# A minibinder on the edge of a β-sheet

The target was the organic solvent tolerance-like N-terminal domain-containing protein from Chryseobacterium: MKKFLQITAVAVLLCTSQTAFSQEKNPASKKNIFNISGKSSSRNLNEKTIVYHDEVSFTSENITFDHADKVVMYENLGTLKIYNCKNLKIINVKTLEKPAKKENDYITYNYKENTLVL

The starting design was a 63-residue minibinder: NEEIEKVKRKVKKLAKKRPDIEAELYDKPNPGGALALLRRKGKDTFIDSLEQLEEYIDKVLNQ

A model of the two together, with the target as the first chain:
Amino acid sequence: MKKFLQITAVAVLLCTSQTAFSQEKNPASKKNIFNISGKSSSRNLNEKTIVYHDEVSFTSENITFDHADKVVMYENLGTLKIYNCKNLKIINVKTLEKPAKKENDYITYNYKENTLVL
Amino acid sequence: NEEIEKVKRKVKKLAKKRPDIEAELYDKPNPGGALALLRRKGKDTFIDSLEQLEEYIDKVLNQ
């Protein structure tokens, strides 16, 4: 048992003596909760994705939107691909990118890094 | 570590008292940052802090 954790423990040790950062002295302005809802959803455990369909809304302290046609969540990356949302409100994002040309038919939000690409 | 075990016990209690709420703790630190997914009536709530997960569970159980 302990020997198998050796590999994992080394990786954890590299970021964990971090304990100081994990305690987040001042997360007061950051909320660690967000909600997503749609008329239906499906989850692919192999791809680690959740797809929300029809009238999709998203609520958080950083951004909100509603009435998206579809949202694809990539659980491993912490990203959302957001298709045709309405009422997008940008409240507090770390990075906002607005490409001069819209090359994709979706907006990307990374909820781990708090990064929004329009 | 004891904080995590305390919250795990509360998740089990939540599952027994509120079977309409599906609660999942990600086994290892989710690379995407979320700690828990709670599903209820087509609404998914993602929580990435033990403190907020405990508050959420306590609030729901005290209704």

Let's begin with the site. The binder's third strand lay alongside the target, with binder D44, F46 and the following loop residue D48 making backbone hydrogen bonds to target I36, F34 and N32. A binder loop met target E75, N76 and K112, while binder E24 formed a salt bridge with target R43.

A script chose the edits, each made on the best design so far, the current lead. Every structure and every verdict on binding was computed rather than measured.

## Along the paired strand

The first variant, K43G, gave a better predicted binder. At the start of the third strand, lysine had rested against target N35, whereas glycine only grazed target I36 and S37. Shedding the side chain may have relieved crowding or let the backbone relax. This variant became the current lead.

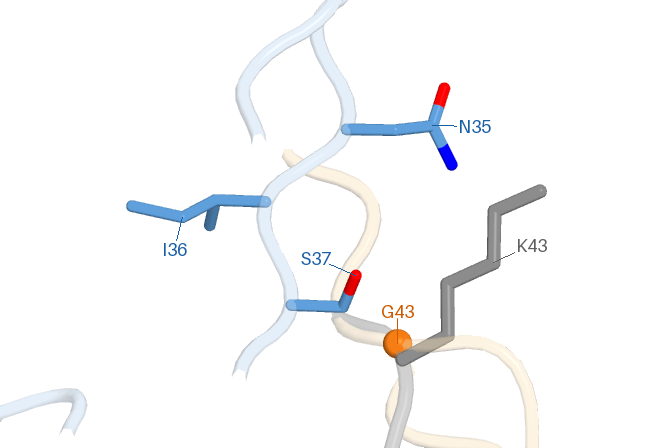
K43G near target N35, I36 and S37, with the old side chain in gray, the new residue in orange and target residues in blue. Here and below, any dashes link polar atoms that lie close in one sampled model; the text follows the consensus of the predictions, so the two can differ.

With D44S, the modelled complex seemed far more loosely bound. Serine kept aspartate's backbone bond to target I36, along with its hydrogen bond and packing against target Y52. Elsewhere, binder G42 gained a backbone bond to target G38, but binder R39 and D48 lost hydrogen bonds to target S41 and N32, and binder F46 left target I36. Aspartate may have helped seat the whole strand, and it stayed.

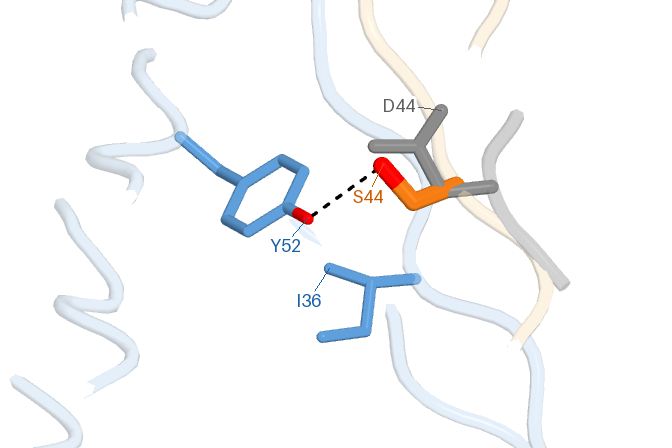
D44S beside target I36 and Y52.

For D48E, binding was expected to rise. Glutamate gave up aspartate's side-chain hydrogen bond to target N32 but kept the backbone bond and packing there, and with its extra carbon it reached target Y111. Binder F46 also gained contact with target I50. The added packing plausibly helped, and E48 joined G43 in the current lead.

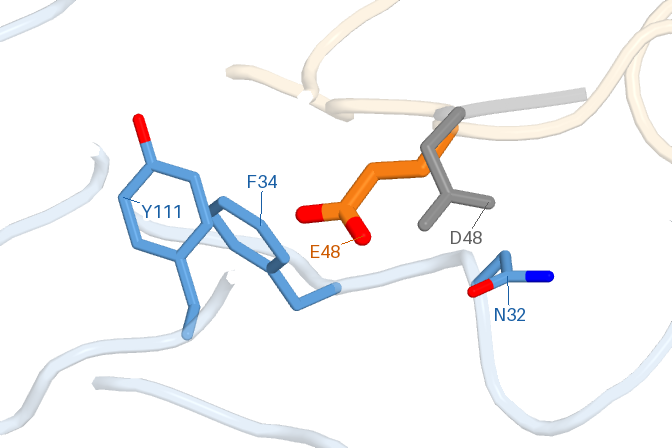
D48E among target N32, F34 and Y111.

With I47M installed, the design was predicted to be a far inferior binder. Both side chains lay against target I33, but the pose moved, binder T45 came off that isoleucine, and binder Q52 lost its hold on target N32. Isoleucine, branched next to the backbone, suits a strand and probably braced this one better than flexible methionine. The edit was dropped.

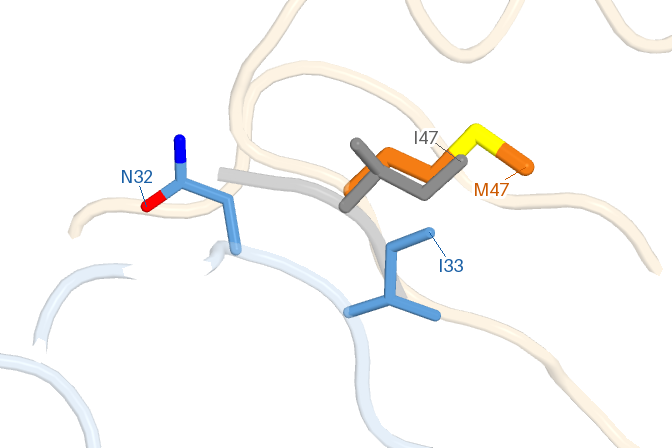
I47M next to target N32 and I33.

G43L made a much worse binder in the prediction. Leucine restored the contact with target N35 that glycine lacked, and the binder shifted. Lysine and leucine had now both touched that asparagine and both trailed glycine, suggesting that room or backbone freedom mattered more here. Glycine remained.

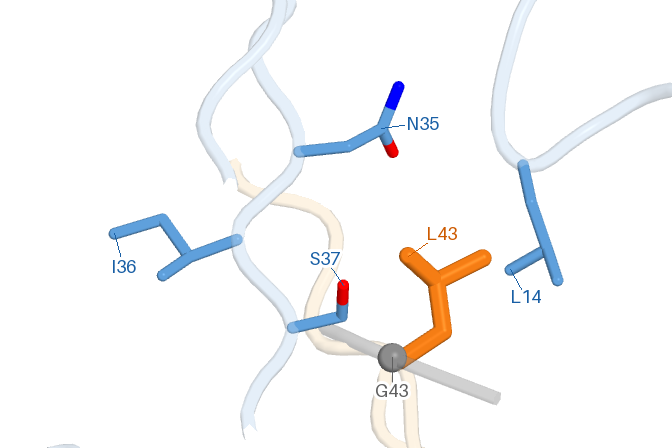
G43L near target N35, I36 and S37, with the old binder overlaid on the new pose.

## The loop and the binder's sheet

With G32N, the computed complex looked much less tightly bound. This loop glycine had made a backbone hydrogen bond with target N76. Asparagine lost it and merely brushed target E75, N76, G78, Y111 and K112. The bond may have required a close approach that a side chain obstructed, and the current lead stood.

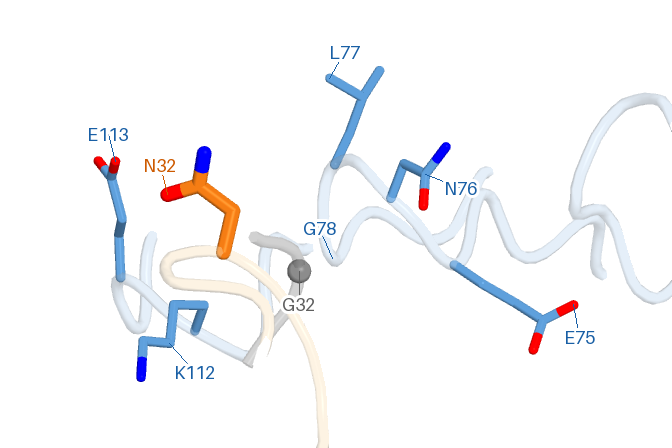
G32N among target E75, N76, G78 and K112.

For I47K, binding was expected to fall sharply. Isoleucine had covered target I33, but with lysine no reliable binding arrangement emerged, so there were no new contacts to interpret. A charged, flexible side chain was presumably a poor partner for that hydrophobic spot. Isoleucine was kept.

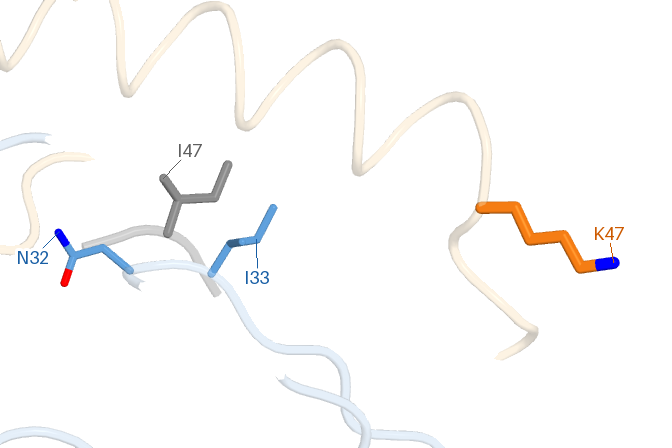
I47K by target N32 and I33, with the variant placed on the earlier design's pose.

With L37M in the second strand, the design was predicted to be a roughly equivalent binder. Leucine had skimmed target R43 and I50, while methionine settled against the latter. As the pose shifted, binder D44 gained a backbone hydrogen bond to target N35 and binder T45 lost its packing on target I33. These changes may have cancelled, and the edit was not carried forward.

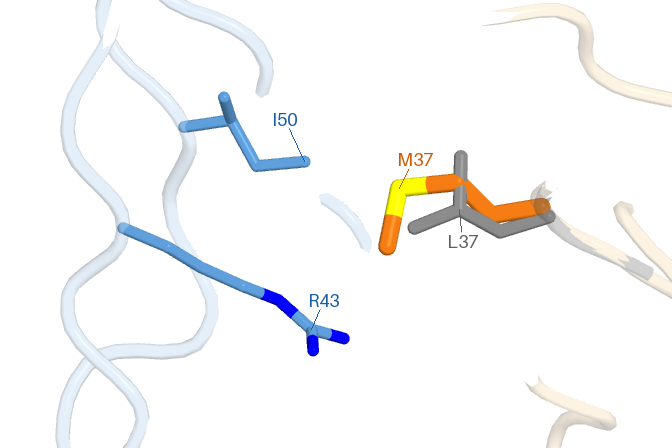
L37M near target R43 and I50, with the old binder overlaid on the new pose.

E24D, in the binder's first strand, gave a far worse predicted binder. Both acids formed the salt bridge with target R43, yet binder T45 lost contact with target I33. Perhaps the shorter aspartate could reach the arginine only at a cost to the fit elsewhere. Glutamate stayed.

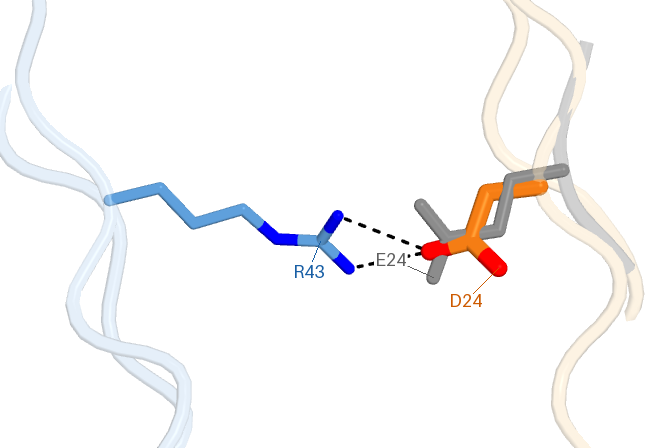
Binder edit E24D opposite target R43.

## The second helix and the paired strand

With E51R, the modelled complex seemed far more loosely bound, and the edit was set aside. Neither residue at this helix position touched the target steadily. The pose moved and binder D44 gained a backbone bond to target N35, but the contacts did not explain the result.

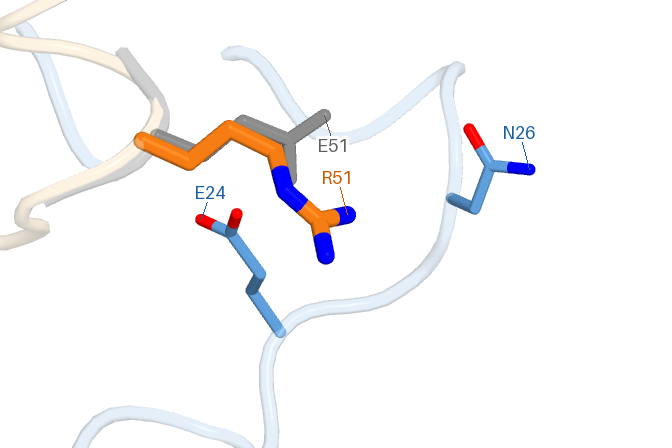
E51R with target E24 and N26, the old binder overlaid on the new pose.

For E48Y, binding was expected to drop steeply. Tyrosine kept glutamate's contacts with target N32 and Y111 and added target F34. In the shifted pose, binder Y26 and D44 gained hydrogen bonds to target R43 and N35, but binder F46 left target I50. The bulky ring may have bought peripheral contacts at the expense of central packing. The current lead was unchanged.

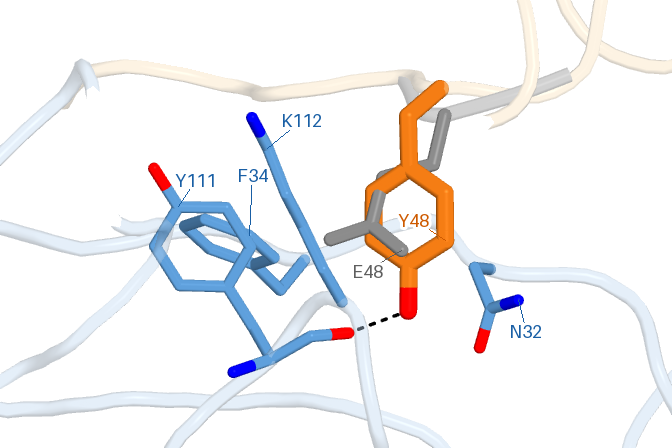
E48Y among target N32, F34 and Y111, with the old binder overlaid on the new pose.

With E51Y installed, the design was predicted to be an inferior binder. Where glutamate had no steady partner, tyrosine lightly touched target E24 and P27, and the binder moved. Both replacements here removed a negative charge and altered the pose, so glutamate may have mattered indirectly. It was retained.

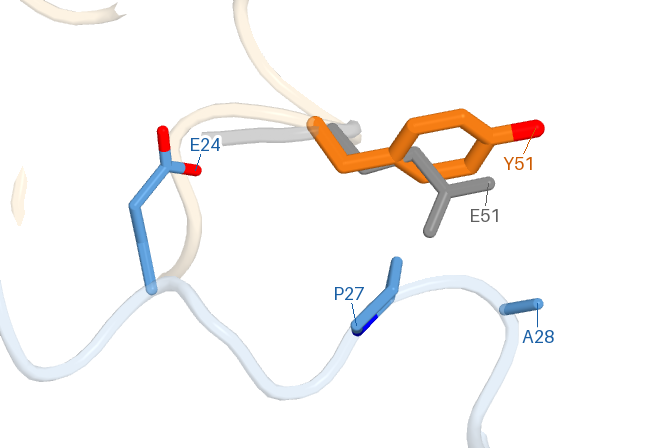
E51Y near target E24, P27 and A28, with the old binder overlaid on the new pose.

F46Y produced a much worse computed binder. In the middle of the paired strand, phenylalanine had nestled among target F34, I36, I50 and M73. Tyrosine kept the backbone bond but lost target I36 and I50, while the pose shifted and binder D44 gained a backbone bond to target N35. This greasy patch probably accommodated a hydroxyl poorly, and phenylalanine stayed.

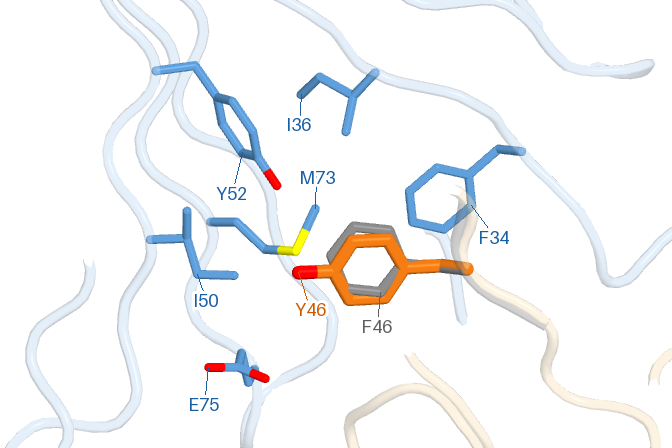
F46Y among target F34, I36, I50 and M73, with the old binder overlaid on the new pose.

## The loops at target N76 and N32

With N30V, the modelled complex seemed more loosely bound. Asparagine had hardly met target E75 and N76, whereas valine pressed against target N76 and K112. The pose moved, and although binder D44 gained a bond to target N35, binder P31, G32 and Q52 lost their hydrogen bonds to target K112, N76 and N32. The new packing apparently did not repay those losses, and the edit was dropped.

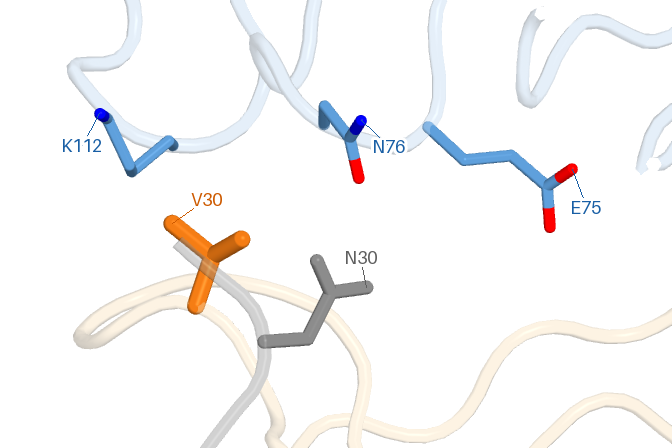
N30V beside target E75, N76 and K112.

For E48N, binding was expected to hold about level. Asparagine kept the backbone bond and packing with target N32 but no longer reached target Y111. That contact was either dispensable or offset by removing the negative charge. The current lead did not change.

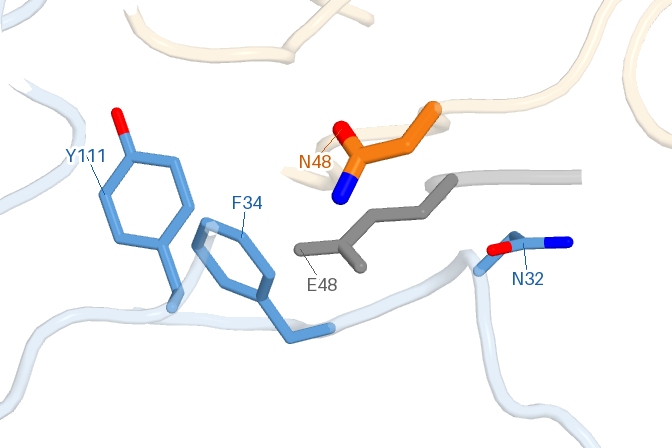
E48N near target N32, F34 and Y111.

With E48K installed, the design was predicted to be a superior binder. Lysine preserved the contacts with target N32 and replaced packing on target Y111 with a hydrogen bond to its backbone. In the helix, binder E55 gained a salt bridge with target K30, although binder K59 also came near that positive charge and binder Q52 lost its hydrogen bond to target N32. A long, slender hydrogen-bond donor seemed to suit this position, and the new bridge may have contributed. K48 entered the current lead.

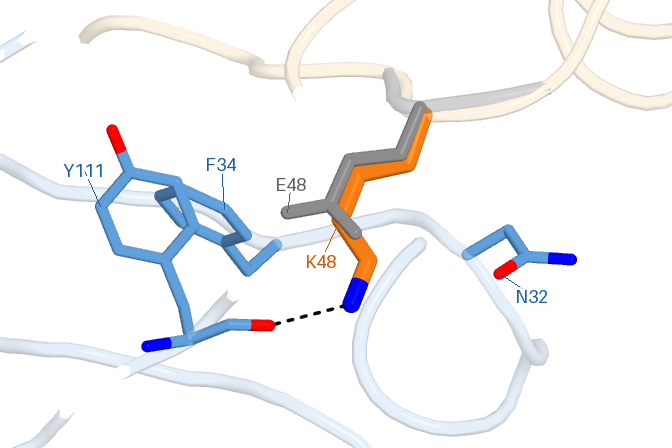
E48K among target N32, F34 and Y111, with the old binder overlaid on the new pose.

## Facing target K30 to I33

Q52R gave a far worse predicted binder. This helix glutamine had leaned on target K30 and N32, and with arginine the binder could not be placed with confidence. Extra bulk and positive charge beside a target lysine were possible causes. Glutamine remained.

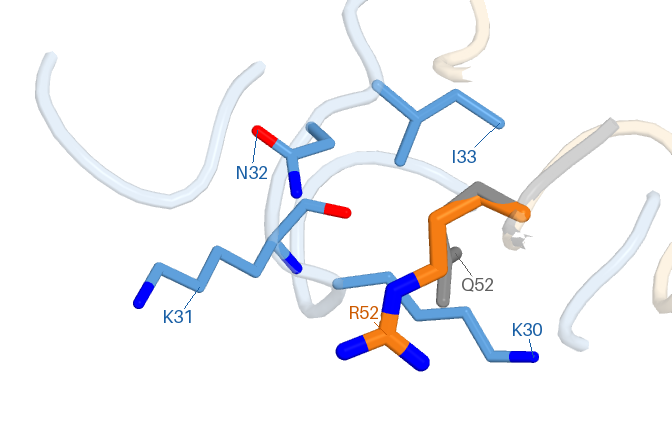
Q52R by target K30, K31, N32 and I33, with the variant placed on the earlier design's pose.

With K59E, the computed complex seemed about as tightly bound as before. Lysine had sat near the like charge of target K30, and glutamate turned that encounter into a salt bridge. Binder E55 already paired with that lysine in the current lead, so a second acid may have added little. The edit was not adopted.

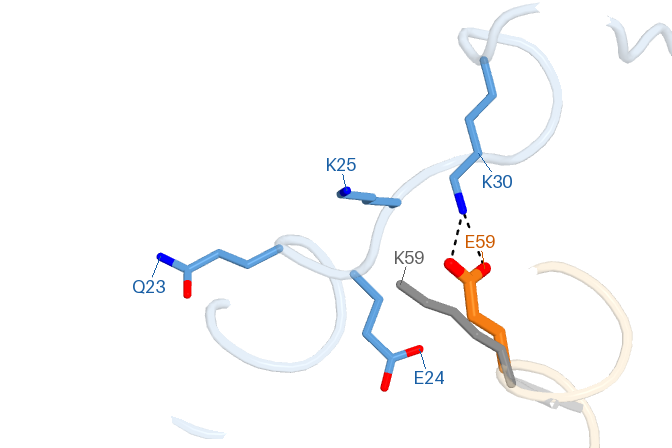
K59E near target Q23, E24, K25 and K30.

For I47L, binding was expected to fall a long way. Leucine still touched target I33, but binder T45 and S49 lost their packing on target I33 and N32, and binder E55 lost its bridge to target K30. As with methionine, being hydrophobic was apparently not enough without isoleucine's shape. Isoleucine stayed.

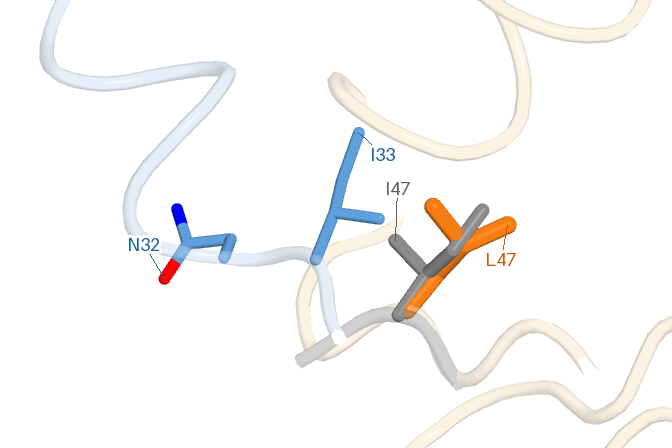
I47L next to target N32 and I33.

## The whole interface

The best design carried K43G and D48K, the latter reached by way of glutamate, and its modelled interface was a confident one. It was predicted to bind far better than the start, with this sequence: NEEIEKVKRKVKKLAKKRPDIEAELYDKPNPGGALALLRRKGGDTFIKSLEQLEEYIDKVLNQ

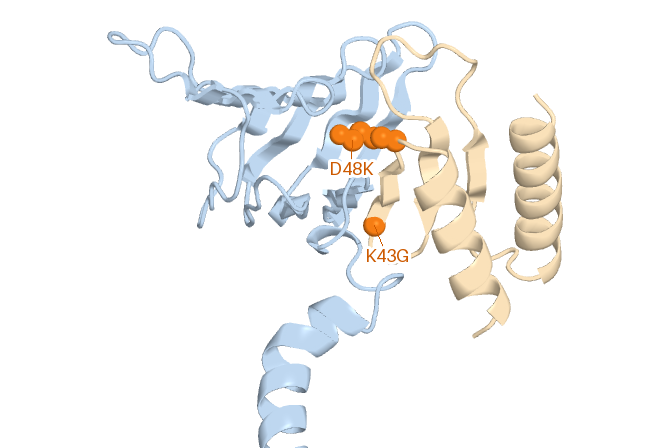
The whole final complex, with the target in pale blue, the binder in pale orange and the side chains that differ from the start as orange spheres.

So what did this target want? The predictions favored a binder strand paired with target N32, F34 and I36. Along it, they favored aspartate at binder position 44 against target Y52, phenylalanine at 46 in the hydrophobic patch, and isoleucine at 47 against target I33. At its ends, they preferred glycine at 43 and a lysine at 48 that could reach the backbone of target Y111.

Around that strand, they favored keeping binder G32 bonded to target N76, binder E24 bridged to target R43, binder Q52 against target K30 and N32, and binder E51 despite its lack of steady contact. They disfavored large side chains at binder position 43, a hydroxyl at 46, tyrosine at 48, and packing gained at the cost of the loop's backbone bonds. Even a conservative edit that kept its own contact could weaken predicted binding, so the fit of the whole interface was the thing to watch.